# Sequence changes in a nanobody designed against Desulfovibrio TsaE

Target, the tRNA threonylcarbamoyladenosine biosynthesis protein TsaE: MAGIVLRNLEETRRMGRWLAAHLPGSGVRALLLRGPLGSGKTTLTSVLVQALPGGDEAEVASPSFTLCNHYPTTPPILHCDLYRSPGGLPDEILDGLENPAILTVVEWAEYLPPADLPEEILDISLQACEESRLITLQARGPGATALLQSLCAQWPESDG

Starting nanobody (VHH, 118 residues): ELQLVESGGGLVQAGGSLTVSCAASGFTLSNYLMGWSRQAPGKERELVAYIKSSGKTGYEDTVKGRFTISRDNAKNTLYLQMNSLKPEDTAMYYCARAKSGTNILIYWGQGTQVTVSG

The modelled site comprised the target's N-terminal segment (M1 to R7), neighbouring strands and a loop (R34 and residues from D123 to Q138), and the C-terminal helix and tail (C152 to G160). In the starting design, CDR3 ran along the N-terminal strand, with binder N103 and L105 forming backbone hydrogen bonds to target V5 and G3. Binder L47 and Y50 lay against target L134, and framework residue K64 formed a salt bridge with target E130.

All structures were predicted, and all binding outcomes were computed from them rather than measured. Residues are numbered sequentially along each chain, not by an antibody scheme.

## L33I/I104V/L105I

With L33I/I104V/L105I, predicted binding came out weaker than for the starting design. In CDR1, L33 had only grazed target V5, while in CDR3, I104 had rested against target I4, C152 and W155, and L105 against G3. The mutant could not be placed reliably, and the loss could not be assigned to any one of these conservative changes.

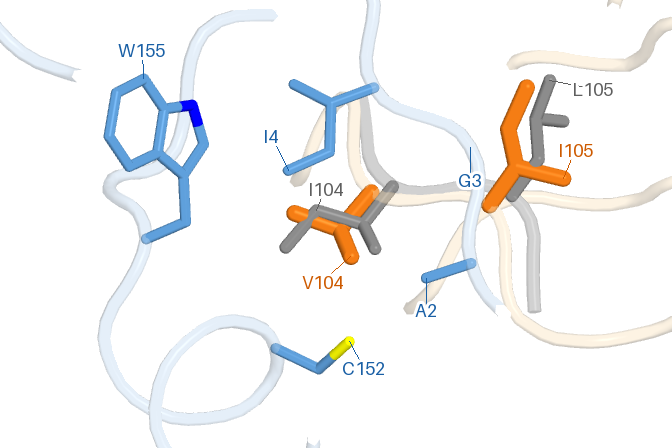
I104V and L105I near target A2, G3, I4, C152 and W155, with old side chains in gray, new ones in orange and target residues in blue. Each close-up shows one of several predicted models, with close polar atoms joined by dashes; the discussion ignores those that don't recur across predictions.

## I104W

Introducing I104W increased the binder's predicted affinity, making this mutant the best design so far. The tryptophan kept the contacts with target I4, C152 and W155 and also reached A2, G3, L137 and L151, suggesting fuller coverage of the hydrophobic patch between strand and helix. Elsewhere, binder E44 gained a salt bridge to target R140, while K99 and N103 lost hydrogen bonds to the backbone of target C152 and V5.

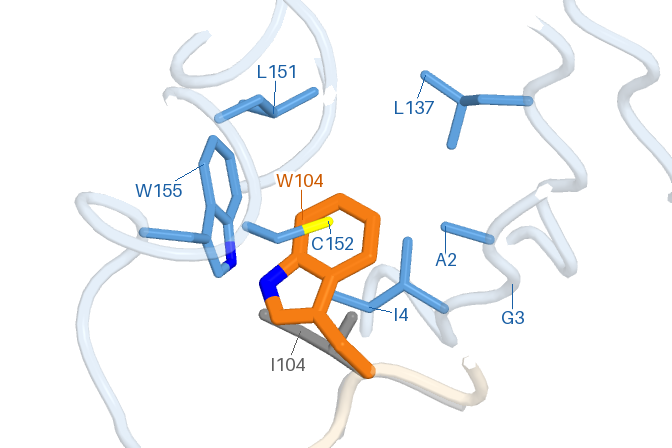
I104W among target A2, G3, I4, L137, L151, C152 and W155.

## W104T

Versus the best design so far, W104T was predicted to bind about equally well, and W104 was retained. Threonine contacted only target I4 and C152, and binder I106 lost contact with target A2. However, binder K99 gained hydrogen bonds to the backbone of target C152 and A153, and N103 recovered its backbone pairing with V5. These bonds may have offset the reduced packing.

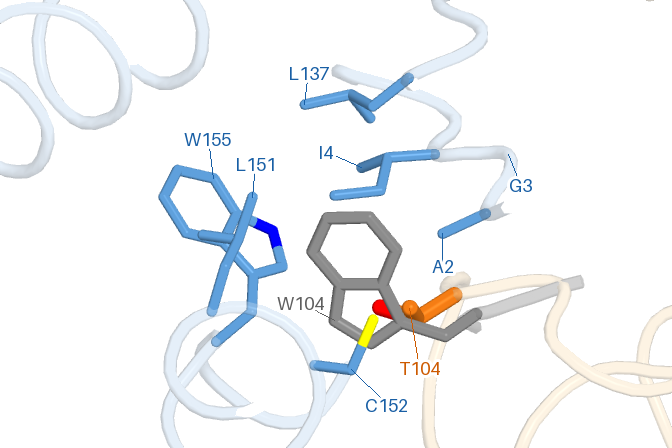
W104T with target I4, L137, L151, C152 and W155.

## W104Y

W104Y produced far weaker predicted binding. The tryptophan had lain among nonpolar target residues such as I4, L137 and L151, whereas the tyrosine mutant yielded no dependable model of the complex. Its hydroxyl may have been poorly accommodated at the end of a rigid ring. Smaller size alone was an unlikely cause, since threonine had been tolerated.

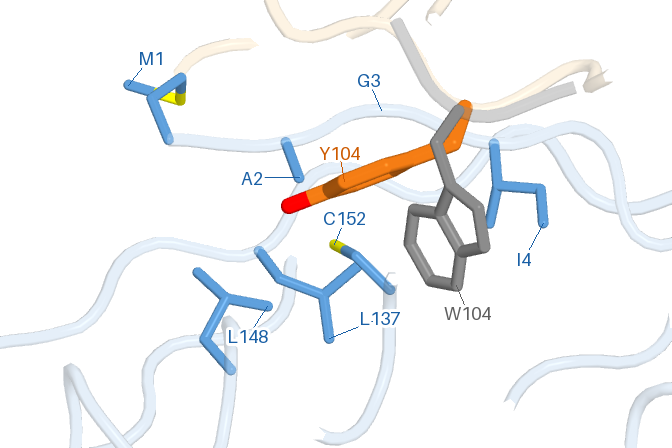
W104Y laid onto the earlier design's pose, near target A2, I4, L137, L148 and C152.

## L105Q

The L105Q change lowered computed affinity sharply. Leucine had covered target G3 while pairing with its backbone, and with glutamine the binder's position became uncertain. Because glycine has no side chain, it leaves a flat, exposed spot on a strand, which a nonpolar group probably covered better than a polar amide.

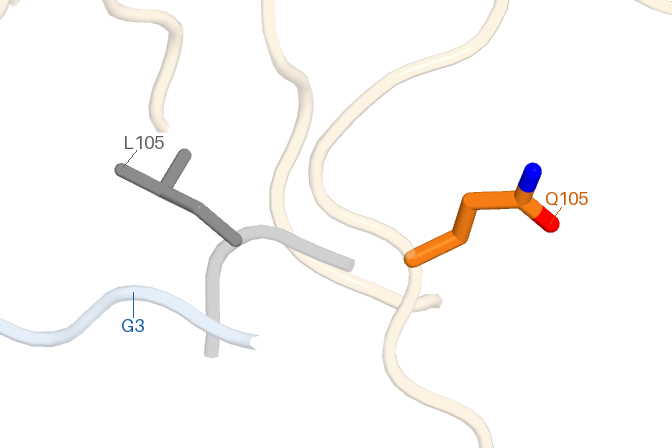
L105Q laid onto the earlier design's pose, beside target G3.

## K52S/G101Y/T102Y

In short, K52S/G101Y/T102Y was predicted to be far worse than the best design so far. K52 in CDR2 had contacted target G160, and G101 and T102 in CDR3 had only brushed E157. No reliable complex emerged for the mutant. Two adjacent aromatic rings may have crowded or reshaped the loop, but their effects were not separated from that of K52S.

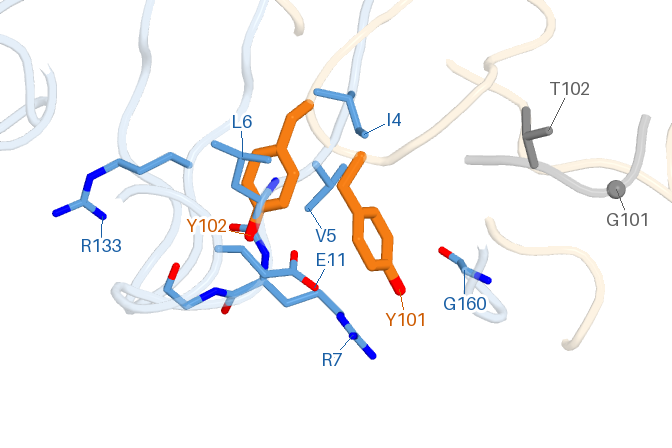
G101Y and T102Y laid onto the earlier design's pose, near target V5, R7, E11, R133 and G160.

## N103Q

With N103Q, modelled binding came out about equal to that of the best design so far, and the change was not kept. The asparagine had contacted target I4 and hydrogen-bonded to S158, whereas the longer glutamine only skimmed G3, I4 and V5. Binder W108 gained a contact with target A2. The asparagine's side-chain interactions therefore appeared dispensable, or readily compensated.

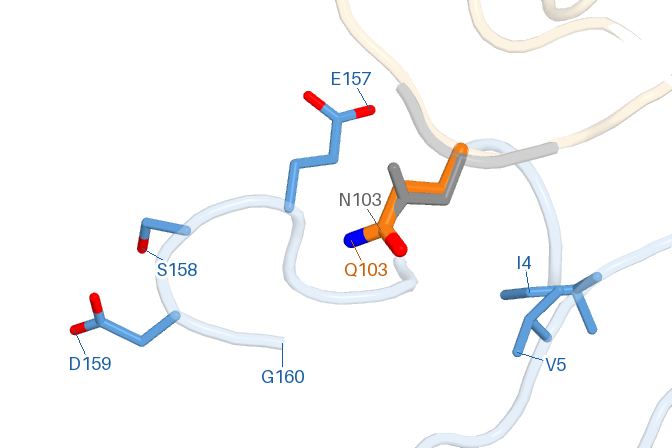
N103Q with target I4, V5 and E157 to G160.

## G101D

Introducing G101D greatly decreased predicted affinity. Glycine had made marginal contact with target E157, while aspartate found no consistent partner, and the salt bridge from binder E44 to target R140 was lost. The local contacts did little to explain so large a drop. The loop may have needed glycine's backbone freedom, and a carboxylate may also have been unfavorable near the target's acidic tail.

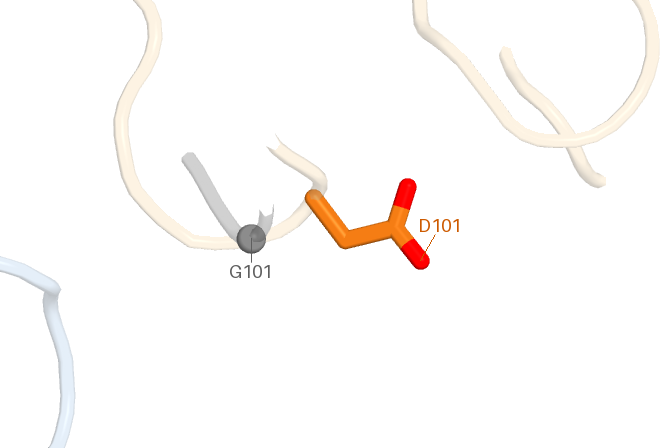
G101D with the old binder laid onto the new pose and no target residue close enough to be drawn.

## L105V

Versus the best design so far, L105V was predicted to bind far worse. Leucine had lain over target G3, but the valine mutant had no well-defined position on the target. Valine is nonpolar, yet shorter and branched next to the backbone, so this position seemed to require reach or shape as well as hydrophobicity.

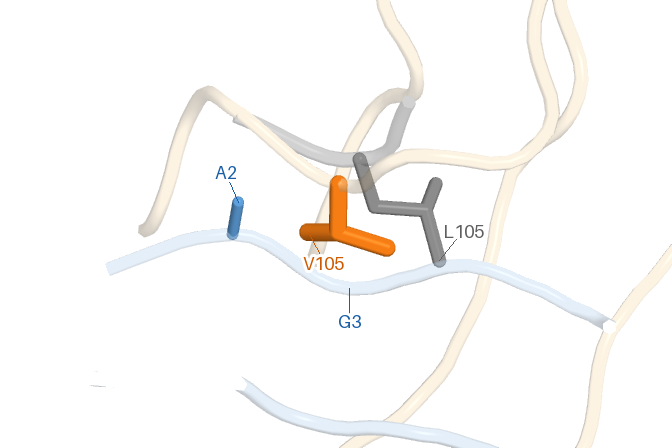
L105V laid onto the earlier design's pose, beside target A2 and G3.

## Y50T

Y50T produced much weaker computed binding. This CDR2 tyrosine had rested against target V5 and L134, and the complex could not be modelled with confidence once it was replaced. Threonine was probably too short to span these nonpolar residues, which sat on separate strands.

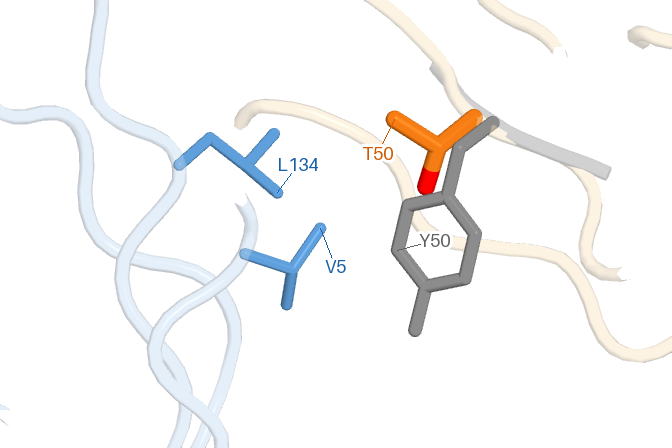
Y50T with target V5 and L134.

## K52Y/W104V/I106L

K52Y/W104V/I106L raised predicted affinity, and this mutant became the best design so far. Y52 lightly contacted target V5, R7 and G160, where lysine had rested against G160. V104 gave up tryptophan's wider reach but held target I4, C152 and W155, and L106 added target C152 to the existing contact with A2.

Binder K99 and N103 regained their hydrogen bonds to the backbone of target C152 and V5, as they had with T104, suggesting that a small residue at 104 allowed these bonds to form. Binder R45 gained a backbone hydrogen bond to target T136, while E44 lost its salt bridge to R140. No single change could be credited with the improvement.

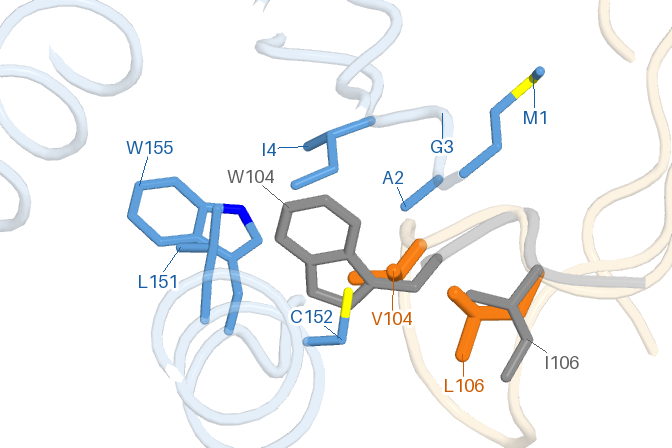
W104V and I106L among target A2, I4, L151, C152 and W155.

## L105G

Put simply, L105G was predicted to be far worse than the best design so far. It removed the side chain that had covered target G3, and no trustworthy binding arrangement remained. Glycine can still form backbone hydrogen bonds, so the likelier causes were lost packing and a more flexible CDR3 strand.

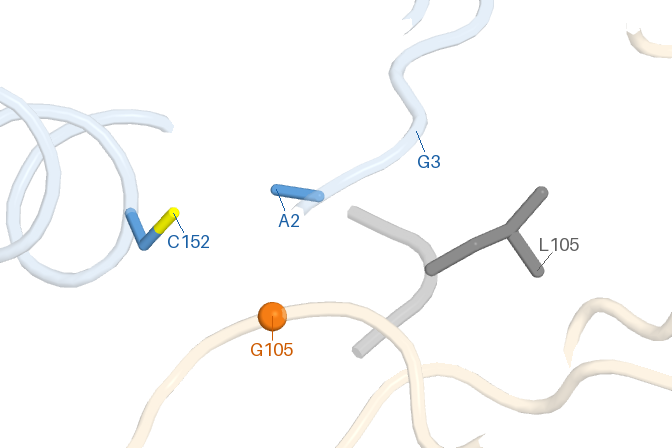
L105G laid onto the earlier design's pose, near target A2, G3 and C152.

## L105F

With L105F, predicted binding came out stronger, and the mutant was carried forward as the best design so far. Phenylalanine preserved both the backbone hydrogen bond and the packing at target G3, and binder W108 gained a contact with the same glycine. A flat aromatic ring plausibly suited this exposed stretch of backbone better than leucine did.

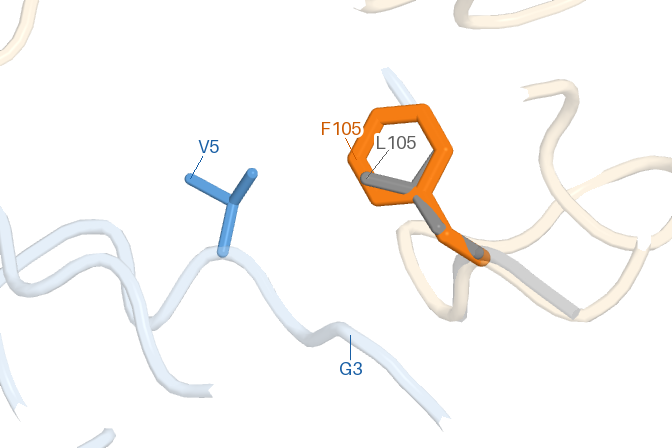
L105F with target G3 and V5.

## F105D

Introducing F105D decreased predicted affinity by a large margin. The ring over target G3 gave way to a short, charged side chain, and the binder could no longer be placed with confidence. Burying a carboxylate without a partner is costly, which would fit the poor results with other polar or short residues here.

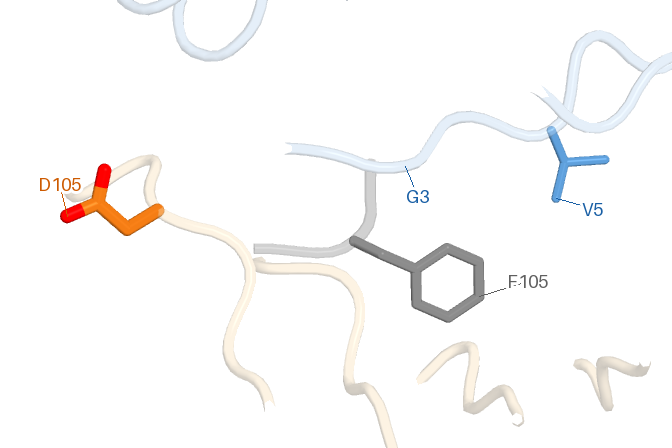
F105D laid onto the earlier design's pose, beside target G3 and V5.

## G101S

Versus the best design so far, G101S was predicted to bind worse. Glycine had grazed target E157 and S158, whereas serine made no persistent contact. That even a small, neutral side chain was unfavorable suggested a role for glycine in shaping the loop, with charge perhaps adding to the larger penalty for aspartate.

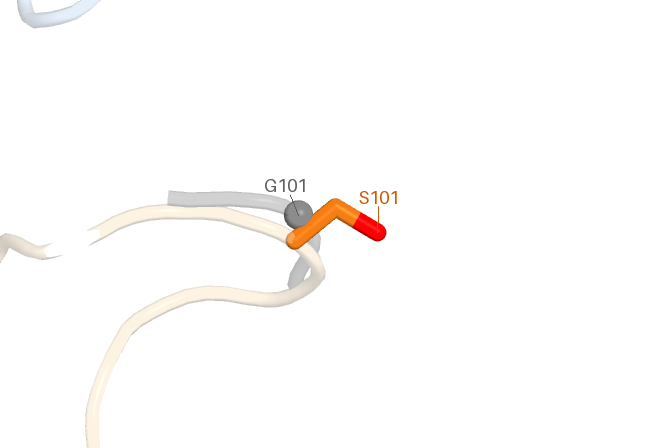
G101S, with no target residue close enough to be drawn.

## G58P

G58P produced weaker modelled binding. Glycine and proline at this CDR2 position both made only glancing contact with target C129, so the local contacts did not explain the result. Farther away, binder W108 lost its contact with target G3. Proline restricts the backbone and lacks an amide hydrogen, and it may have shifted how the nanobody sat.

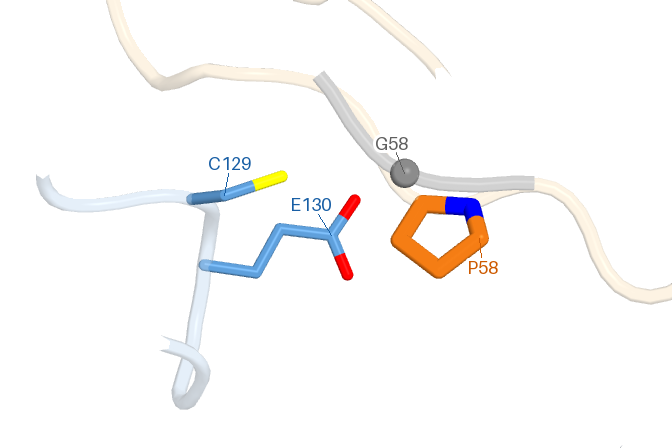
G58P with target C129 and E130.

## T102S

The T102S change kept predicted affinity about the same and was not adopted. Threonine had brushed target W155, E157 and S158, and serine remained loosely near the latter two, while binder N103 lost its packing against target V5. The threonine methyl group appeared to contribute little at this edge of the interface.

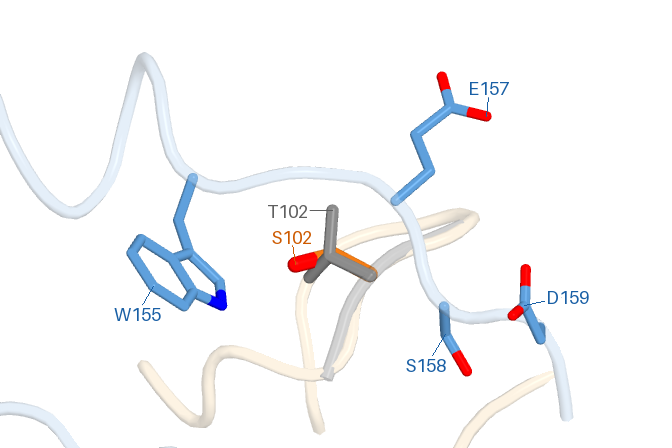
T102S with target W155, E157, S158 and D159.

## S53Y/G58I/K99S

In sum, S53Y/G58I/K99S was predicted to be far worse than the best design so far. In CDR2, Y53 reached target D159 and I58 lay against C129 and E130, where the original residues had made little or no contact. Binder L47 and Y50 also gained hydrogen bonds to target Q127 and S132.

However, S99 lacked lysine's hydrogen bonds to the backbone of target C152 and A153, binder L47 lost contact with target G3, and W108 lost A2 and G3. Losses at the helix and N-terminal strand may have outweighed the gains, although none of the changes was tested alone.

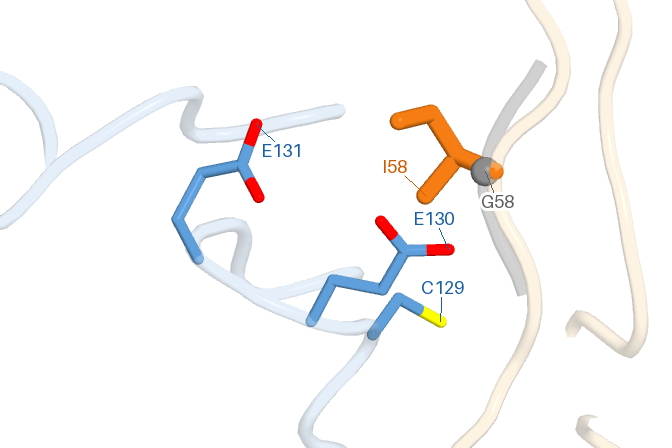
G58I with target C129, E130 and E131.

## Final design: K52Y/I104V/L105F/I106L

The best design overall was the one obtained with L105F: ELQLVESGGGLVQAGGSLTVSCAASGFTLSNYLMGWSRQAPGKERELVAYIYSSGKTGYEDTVKGRFTISRDNAKNTLYLQMNSLKPEDTAMYYCARAKSGTNVFLYWGQGTQVTVSG

It was predicted to bind far better than the starting design, and its interface was modelled with moderate confidence.

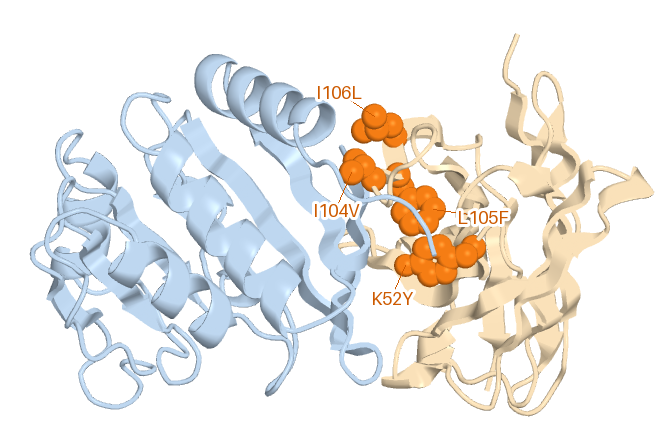
The final complex, with the target in pale blue, the binder in pale orange and the side chains changed by K52Y/I104V/L105F/I106L as orange spheres.

## What the target favored in a binder

The predictions favored a CDR3 that paired with the target's N-terminal strand through the backbone of binder positions 103 and 105. Position 105 needed a large nonpolar side chain over target G3, with phenylalanine ahead of leucine. Position 104, facing target I4, C152 and W155, accepted either tryptophan with broad packing or a small threonine or valine accompanied by more hydrogen bonds nearby. V104, Y52 against the target's tail and L106 against target C152 were supported only as a set.

The models also favored keeping the aromatic Y50 over target V5 and L134, glycine at 101, and probably K99 at the target helix, while conservative changes at 102 and 103 were neutral. Framework residues E44 to L47, E60, D61, K64 and W108 completed the interface but were not varied. The predictions argued against short or polar residues at 105, tyrosine at 104, threonine at 50 and proline at 58, and against gaining CDR2 contacts at the expense of those with the N-terminal strand and C-terminal helix.